Refining an antibody Fv against the ribonuclease VapC

VapC is a bacterial ribonuclease, the toxin of a toxin-antitoxin pair. The site considered here spans several helical stretches and their adjoining loops, and it contains both hydrophobic and charged side chains.

Target sequence: MLHMLDTDTASYLIKGKSLAIEAKLAALAPSAVCVSVMTRAELQYGLKRLPADHRLHLAVRQFLKIVRILPWDTDAADWYAEIRHQLVSTGQPIGEMDMMIAAHALSAGAVLVTNNSRHYERIEAPLILENWA

Starting Fv: VH: EVQLVQSGAEVKKPGESLKISCKGSGYTLFFPRIGWVRQMPGKGLEWMGMIELEFSETYYSEKFKVQVTISADKSISTAYLQWSSLKASDTAMYYCARLILFAPQVNQYWGQGTLVTVSS VL: DIVMTQTPLSLSVTPGQPASISCRSSQSLKIDDDDDGLHWYLQKPGQSPQLLIYEAKNRSSGVPDRFSGSGSGTDFTLKISRVEAEDVGVYYCMQSVVIRPTFGQGTKVEIK

This is the structural model for those sequences.
């Protein structure tokens, strides 16, 4: 089963803030864990605001070298349109990047790993959630 | 349990080569980064450099980058510190450590030290 | 490199009395709004260094509550509220804000 980490979970892992997340990843094959290219975008943007010698430059670079990074494709785009329509129609907005990542998990057939299930539970599409924290 | 086990004490003569080792164990998603710290007799701690084991990426203190070579064998989770030609001034205790870059409460382990004595 | 300056370099303390060690850095050690990449180590005689305080103010597991850390930015302090015989050794501050960490010179704490 493929597991897609949301940006906050990936950030927690990169910063080393959770033994539980590290233990879960140690129990999985490397091929069973991925991130969206949108998570790569958010992590790289976060580095732009930091001094060039900040320790996170190394940590993020090394994480992005070993994790599978999935391209956001037309299947993700179709799921995004469905998700956005549903959330807007029901007055339950979530963040743009959160919608893009959820759509990506659906298109990839992945379990979305997040510590903020409240946002994603509003989505009616069959998104499977796990919290590793 | 994370552990760092270093090779035994060495007594050498000036001009000889030496390679000391640090073997690590424990759980991690990220491959361990092993740093080397020198402590000359009666002196403080000096960070020499480190290696990230998966890609063998090395980072040296400016002081040490031409004096030693840091390497690793990732298949046995072992880092090495190596001199091509020892000097008497290399006499020191050498520690390996998983230094704090991230998650300090889980990545703060020191080896037992390797005493290197270089004398005529 | 970030220069770490400790004062005093030597401290002789009567048992049961407080001790205070200062560490100053050549540039800010802030990681984010709440955290500083400054850590304190104790090297007891004949032993490897061991972590006492991480990220300026957090005690490592098993460290007695008589040890406390404070400060932010460039100025940091380690305090021992009542020094005991087992507290003798050399105390080091270390920064890990950048890829290449650096240590302070060390402060030797002795019982007089």
């Amino acid at each position: 089963m493929l597991h897609m980490l949301d940006t906050d979970t990936a950030s927690y892992l990169i910063k080393g803030k959770s033994l539980a997340i590290e233990a879960k990843l140690a129990a999985l094959a490397p091929s069973a864990v991925c991130v969206s290219v949108m998570t790569r975008a958010e992590l790289q943007y976060g580095l732009k605001r930091l001094p060039a010698d900040h320790r996170l430059h190394l940590a993020v670079r090394q994480f992005l070298k070993i994790v599978r990074i999935l391209p956001w494709d037309t299947d993700a785009a179709d799921w995004y349109a469905e998700i956005r329509h549903q959330l807007v129609s029901t007055g339950q907005p979530i963040g743009e990047m959160d919608m893009m990542i959820a759509a990506h998990a659906l298109s990839a057939g992945a379990v979305l790993v997040t510590n903020n299930s409240r946002h994603y539970e509003r989505i009616e599409a069959p998104l499977i959630l796990e919290n590793w924290a | 349990e994370v552990q760092l086990v270093q090779s035994g004490a060495e007594v050498k003569k000036p001009g000889e080569s030496l390679k000391i080792s640090c073997k690590g164990s424990g759980y991690t998603l990220f491959f361990p980064r092993i740093g080397w710290v020198r402590q000359m007799p009666g002196k403080g701690l000096e960070w020499m450099g480190m290696i990230e084991l998966e890609f063998s990426e090395t980072y040296y203190s400016e002081k040490f980058k031409v004096q030693v070579t840091i390497s690793a064998d990732k298949s046995i989770s072992t880092a090495y510190l190596q001199w091509s030609s020892l000097k008497a001034s290399d006499t020191a205790m050498y520690y390996c450590a998983r230094l704090i870059l991230f998650a300090p409460q889980v990545n703060q382990y020191w080896g037992q030290g390797t005493l290197v004595t270089v004398s005529s | 490199d970030i220069v770490m300056t400790q004062t005093p370099l030597s401290l002789s303390v009567t048992p049961g009395q407080p001790a205070s060690i200062s560490c100053r850095s050549s540039q800010s050690l802030k990681i984010d709004d709440d955290d500083d990449g400054l850590h304190w180590y104790l090297q007891k005689p004949g032993q490897s260094p061991q972590l006492l305080i991480y990220e300026a103010k957090n005690r490592s597991s098993g460290v007695p509550d008589r040890f406390s850390g404070s400060g932010s930015g460039t100025d940091f302090t380690l305090k021992i509220s009542r020094v005991e015989a087992e507290d003798v050794g050399v105390y080091y501050c270390m920064q890990s804000v950048v890829i290449r960490p650096t240590f302070g010179q060390g402060t030797k704490v002795e019982i007089k």

Numbering runs sequentially along each chain rather than following an antibody scheme. Binder residues are marked VH or VL, and unmarked residues belong to VapC. All structures and binding outcomes here are computed predictions, so experiments might show something different.

The first candidate has leucine in place of VL Val98, in CDR-L3. Benchmarked against the starting Fv, it ranks higher for predicted binding. The start has no reliable placement on VapC, whereas the candidate docks with its leucine against Asp53, perhaps helped by the longer side chain. It becomes the working design.

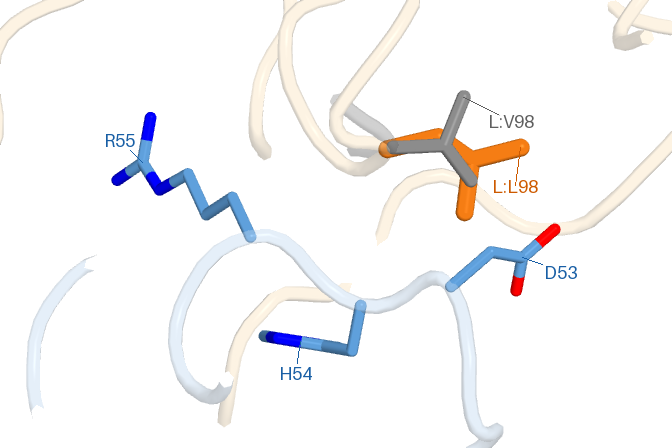
Leucine (orange) in place of VL Val98 (gray), with target residues Asp53, His54 and Arg55 in blue. In every panel, a dashed line is a polar contact in that particular model; a bond that most other predictions lack is treated as absent in the text.

The next candidate combines asparagine in place of VH Phe31 (CDR-H1), tyrosine in place of VH Phe55 (CDR-H2) and threonine in place of VL Ile99 (CDR-L3). It would seem that these swaps leave predicted affinity lower. In the working design, VH Phe31 rests on Phe63 and Ile66, VH Phe55 on Lys65 and Ile66, and VL Ile99 on Asp53, with which it shares a backbone hydrogen bond. The candidate docks only uncertainly and is dropped. Every swap adds polarity at a packing position, but none can be blamed alone.

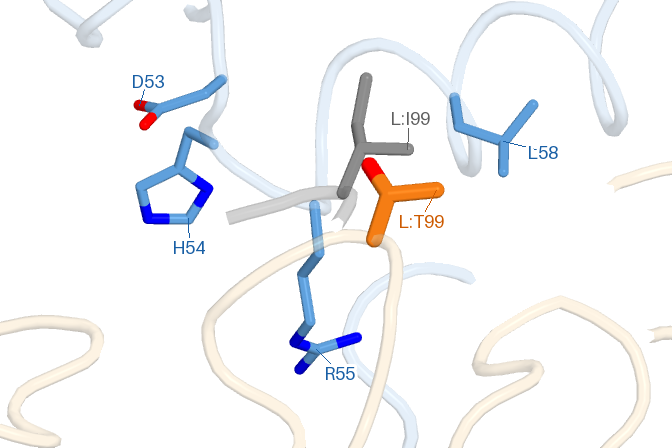
Threonine in place of VL Ile99, with target Asp53, His54, Arg55 and Leu58.

Should tyrosine stand in place of VH Phe31, tryptophan in place of VH Phe55 and glutamine in place of VH Pro104 (CDR-H3), recognition is predicted to deteriorate. No dependable complex emerges, and the swaps are discarded. Larger rings may fit poorly around Ile66, or the loop may need the stiffness of proline, even though that residue only grazes Gly16.

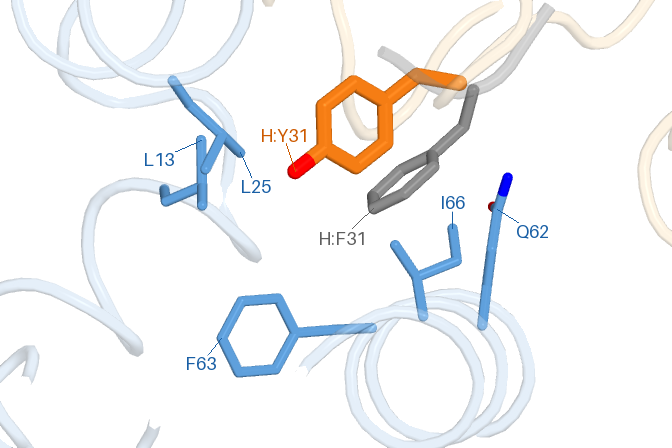
Tyrosine in place of VH Phe31, with target Gln62, Phe63 and Ile66.

For alanine in place of VL Ser96, in CDR-L3, the computed verdict is neutral for binding. Serine hydrogen-bonds to Arg55 through both backbone and side chain, while alanine hardly reaches it. Those bonds apparently add little, perhaps because water competes for them. The serine stays.

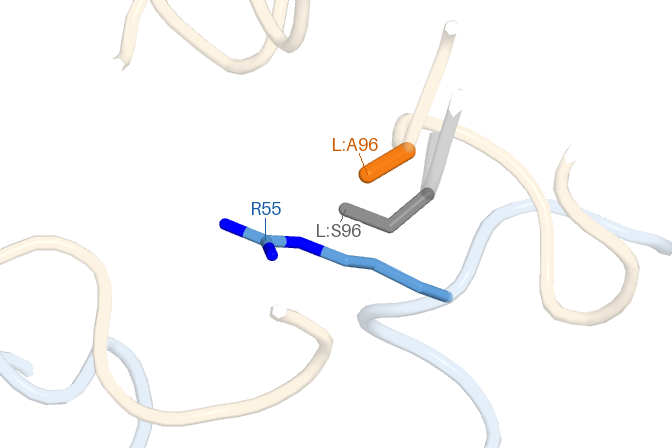
Alanine in place of VL Ser96, beside target Arg55.

Modelled with VapC, a candidate with tyrosine in place of VH Glu52 (CDR-H2) and methionine in place of VH Phe102 (CDR-H3) is seemingly a weaker binder. The glutamate lies against Gln62, while the phenylalanine contacts Ile14 and forms a backbone hydrogen bond with Gly16. The candidate has no convincing placement and is set aside. Added bulk at one position or the missing ring at the other could be responsible.

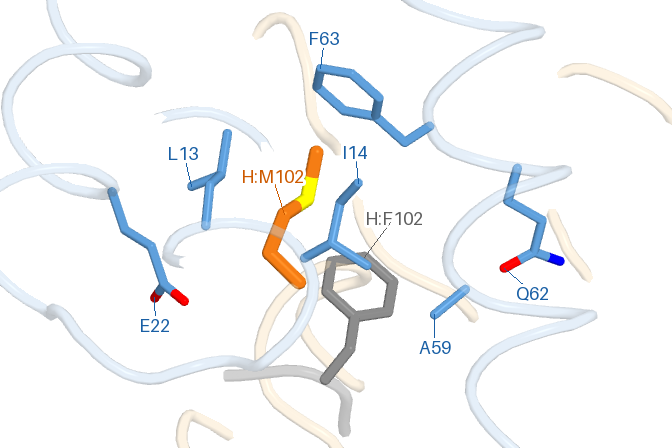
Methionine in place of VH Phe102, with target Leu13, Ile14 and Phe63.

Another candidate has valine in place of VL Ile31 and glutamate in place of VL Asp34, both in CDR-L1, plus alanine in place of VL Val97 in CDR-L3. Per the model, it probably enhances recognition. Where isoleucine only brushes His54 and Arg55, VL Val31 hydrogen-bonds through its backbone to His54 and presses against Arg55. VL Glu34 forms a salt bridge with Lys17, plausibly by reaching farther than aspartate, which has no steady contact.

The Fv also shifts, giving up the backbone bonds from VL position 97 to Arg55 and from VL Ile99 to Asp53, along with the contact between VH Phe31 and Phe63. Credit belongs to the three swaps jointly, and all are carried forward.

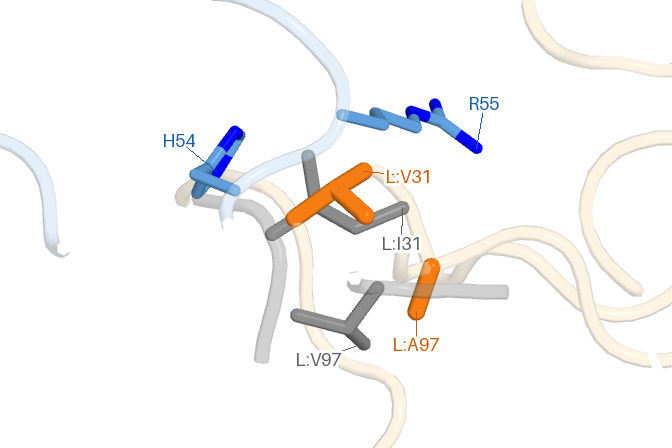
Valine in place of VL Ile31 and alanine in place of VL Val97, with target His54 and Arg55.

Benchmarked against this working design, glutamate in place of VH Ile100, in CDR-H3, ranks lower for predicted binding. Isoleucine makes a hydrophobic contact with Leu19, and with glutamate the docking becomes unreliable. A carboxylate is probably costly to bury there, particularly near Glu22, so isoleucine remains.

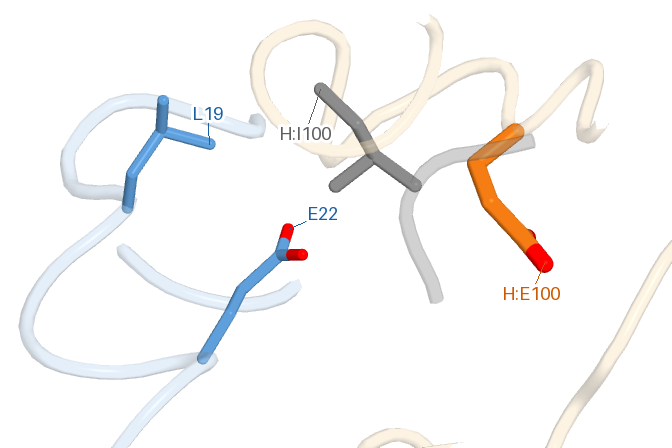
Glutamate in place of VH Ile100, overlaid on the earlier design's pose, with target Leu19 and Glu22.

It would seem that phenylalanine in place of VH Ala103 (CDR-H3), together with isoleucine back in place of VL Val31, leaves predicted affinity far lower. The alanine lightly touches Ile14, Lys15 and Gly16, where a ring may lack room, and the reversion may disturb the valine's contacts with His54 and Arg55. No trustworthy complex forms, and neither swap is kept.

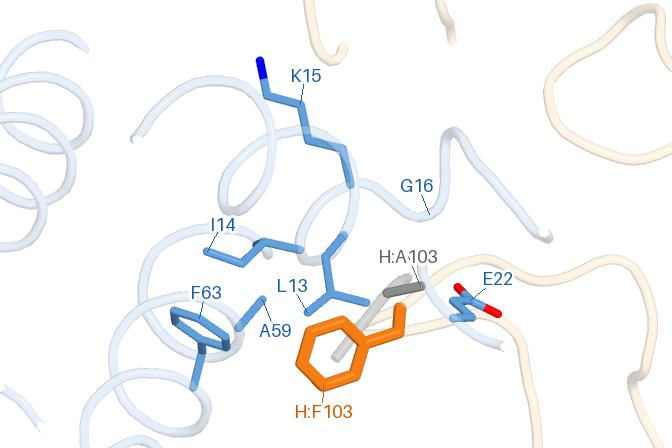
Phenylalanine in place of VH Ala103, with target Ile14, Lys15 and Gly16.

Should tryptophan stand in place of VH Phe30 (CDR-H1) and methionine in place of VH Glu54 (CDR-H2), recognition is predicted to improve. Phenylalanine contacts Leu25 and Ile66. Tryptophan keeps both, extends over Ala26, Pro30 and Val33, and hydrogen-bonds to the backbone of Leu25 and Leu28. Its indole offers a broader surface and an NH donor that phenylalanine lacks. Methionine lies against Ile66, as glutamate does. Elsewhere, VH Leu101 gains contact with Ala26, VH Phe102 meets Leu25, and VL Asp32 pairs with Lys15. Both swaps enter the working design.

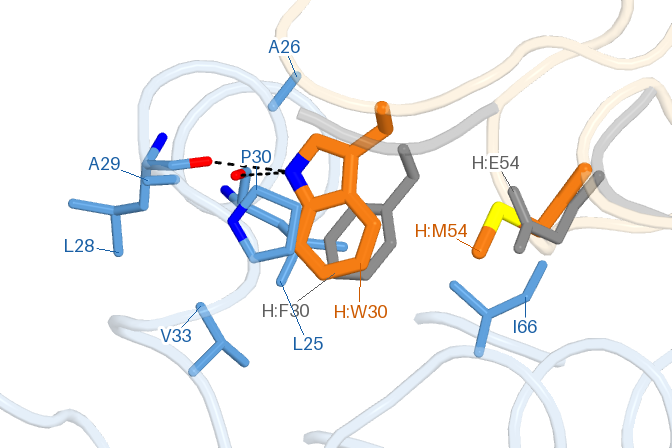
Tryptophan in place of VH Phe30 and methionine in place of VH Glu54, with target Leu25, Leu28, Pro30, Val33 and Ile66.

For phenylalanine in place of VH Leu101 (CDR-H3) with aspartate in place of VL Glu55 (CDR-L2), the computed verdict is strongly destabilizing for binding. Either acid forms a salt bridge with Arg55. The ring keeps leucine's contact with Glu22 but misses Ala26, which VH Trp30 also loses. VH Leu29 leaves Leu28 and VL Tyr54 leaves Leu19, and new contacts with Ile66 and Arg55 apparently cannot compensate. The pair is rejected.

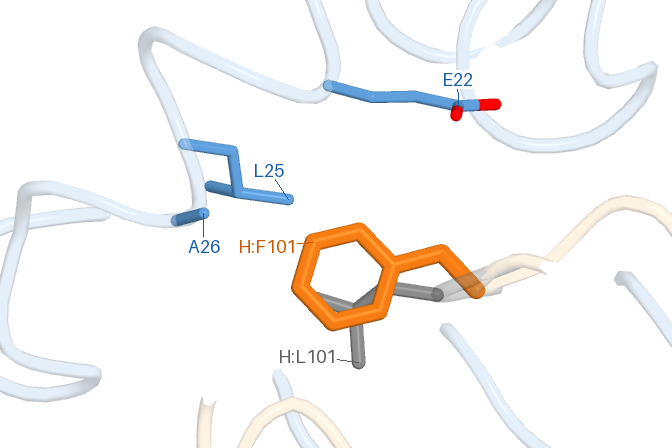
Phenylalanine in place of VH Leu101, with target Glu22, Leu25 and Ala26.

Modelled in the complex, the candidate with glutamate back in place of VH Met54 is seemingly a stronger binder. Glutamate scarcely touches Ile66, where methionine sits snugly, so the contacts do not explain the gain. The reversion is kept, and it suggests that tryptophan drives the benefit of the earlier pairing.

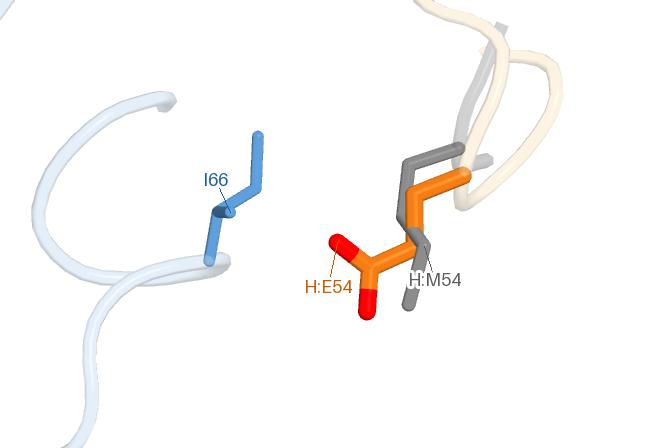
Glutamate in place of VH Met54, beside target Ile66.

Per the model, asparagine in place of VH Pro104 probably impairs recognition severely. Proline now nestles against Lys15 and Arg55, which asparagine only skims. Neighboring VH Ala103 gains a backbone bond to Ile14 and contact with Lys15, but more distant packing on Leu28, Ile66 and Val67 is lost. Proline, which is retained, may hold CDR-H3 in a shape that seats the other VH loops.

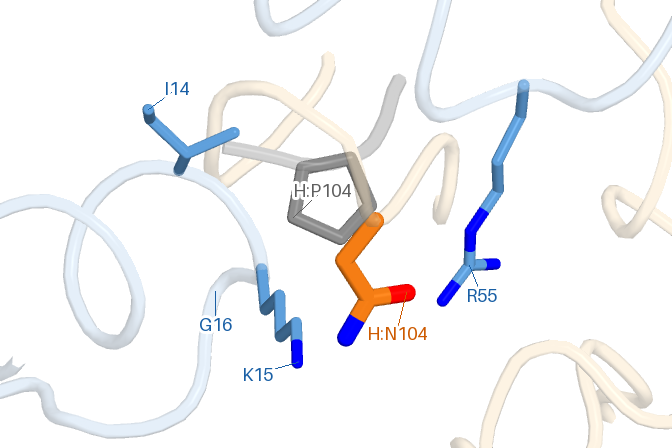
Asparagine in place of VH Pro104, with target Ile14, Lys15, Gly16 and Arg55.

Benchmarked against the working design, histidine in place of VH Ala103 ranks far lower for predicted binding. Histidine meets Gly16 more fully than alanine does, but VH Leu29 loses Leu28, VH Phe55 loses Ile66 and VH Leu101 loses Leu25. As with the earlier phenylalanine, a ring here may pry the surfaces apart. Alanine stays.

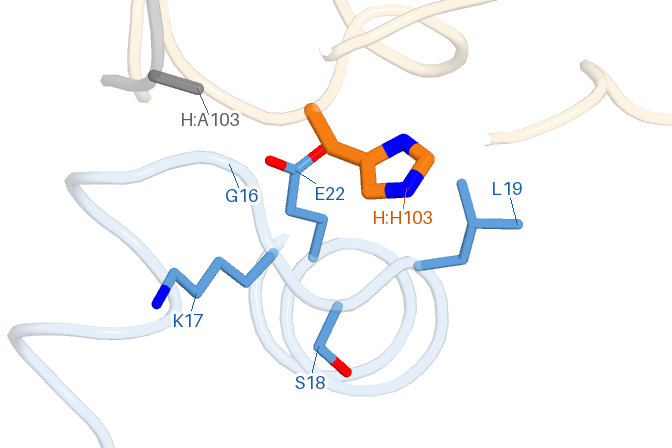
Histidine in place of VH Ala103, with the earlier binder overlaid on the new pose near target Gly16, Lys17 and Leu19.

It would seem that tyrosine in place of VH Trp30 leaves predicted affinity much lower. Tryptophan's footprint now includes Val67, but tyrosine retains only the packing against Leu25 and loses the hydrogen bonds to the backbone. VH Leu29 also parts from Leu28 and Ala29. An aromatic ring alone appears insufficient to replace the indole, which is kept.

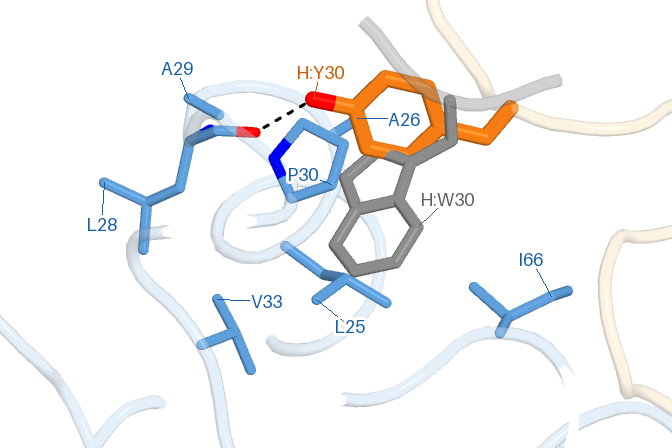
Tyrosine in place of VH Trp30, with target Leu25, Leu28, Pro30, Val33 and Ile66.

Should aspartate stand in place of VL Glu55 with no other swap, recognition is predicted to improve. The salt bridge with Arg55 persists, while VH Leu101 loses a hydrogen bond to Glu22 and contact with Leu25, and VL Ser96 loses its backbone bond to Arg55. These changes do not account for the gain. The swap is adopted, and its result points to VH Phe101 as the likely liability in the earlier pair.

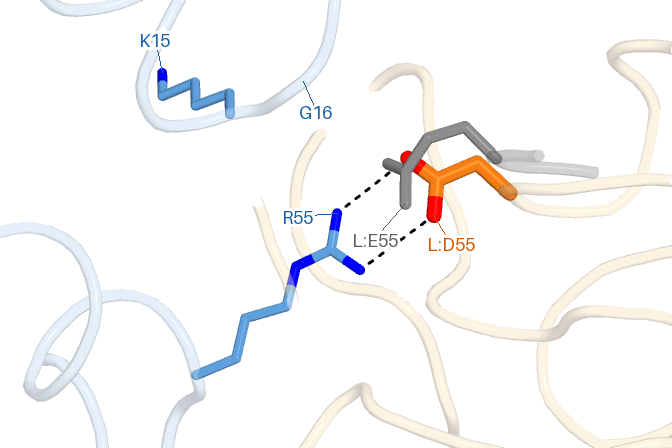
Aspartate in place of VL Glu55, with target Lys15, Gly16 and Arg55.

For methionine in place of VH Trp30, lysine in place of VL Asp35 (CDR-L1) and tyrosine in place of VL Ala97, the computed verdict is strongly destabilizing for binding. The candidate cannot be placed reliably and is discarded. It removes the indole, reverses a charge paired with Lys17, and adds bulk where alanine now shares a backbone hydrogen bond with Arg55. Any of these could contribute.

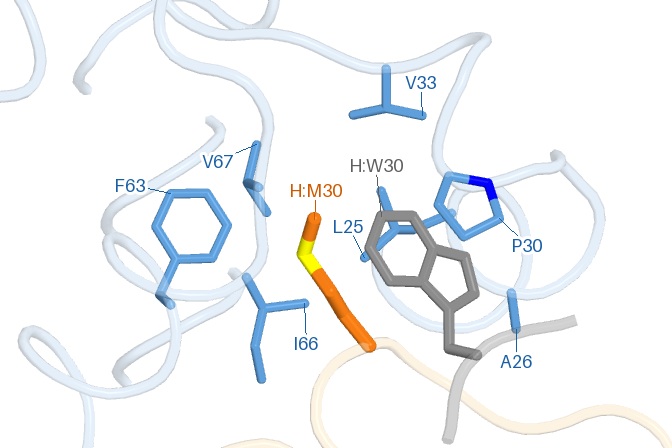
Methionine in place of VH Trp30, overlaid on the earlier design's pose, with target Leu25, Pro30, Val33, Ile66 and Val67.

The best design overall carries VH Trp30 with VL Val31, VL Glu34, VL Asp55, VL Ala97 and VL Leu98. Its predicted binding is far better than that of the start, and its interface is modelled with confidence.

Final Fv: VH: EVQLVQSGAEVKKPGESLKISCKGSGYTLWFPRIGWVRQMPGKGLEWMGMIELEFSETYYSEKFKVQVTISADKSISTAYLQWSSLKASDTAMYYCARLILFAPQVNQYWGQGTLVTVSS VL: DIVMTQTPLSLSVTPGQPASISCRSSQSLKVDDEDDGLHWYLQKPGQSPQLLIYDAKNRSSGVPDRFSGSGSGTDFTLKISRVEAEDVGVYYCMQSALIRPTFGQGTKVEIK

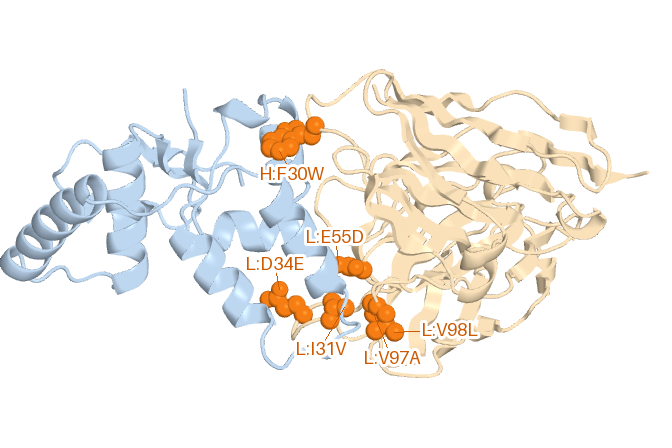
The final complex, with VapC in pale blue, the Fv in pale orange and side chains that differ from the start as orange spheres.

The predictions favor a binder that covers the hydrophobic patch around Leu25, Ile66 and Val67 with its VH loops. VH Trp30 supplies a broad ring and a hydrogen-bond donor, supported by aromatic VH Phe55 and VH Phe102 and by aliphatic VH Leu29, VH Ile100 and VH Leu101. In the same CDR-H3, they favor a small residue at VH 103 and proline at VH 104.

On the charged side of the site, they favor acids at VL 32, 34 and 35 around Lys17, and aspartate at VL 55 opposite Arg55. Compact VL Val31 and VL Ala97, with VL Leu98 and VL Ile99, hold the stretch from Asp53 to Arg55 through packing and backbone bonds. The predictions disfavor a smaller side chain at VH 30, an acid at VH 100, a ring at VH 103 and loss of the proline. Less certainly, since the evidence comes from combined swaps, they also disfavor a ring at VH 101 or VL 97 and a positive charge facing Lys17.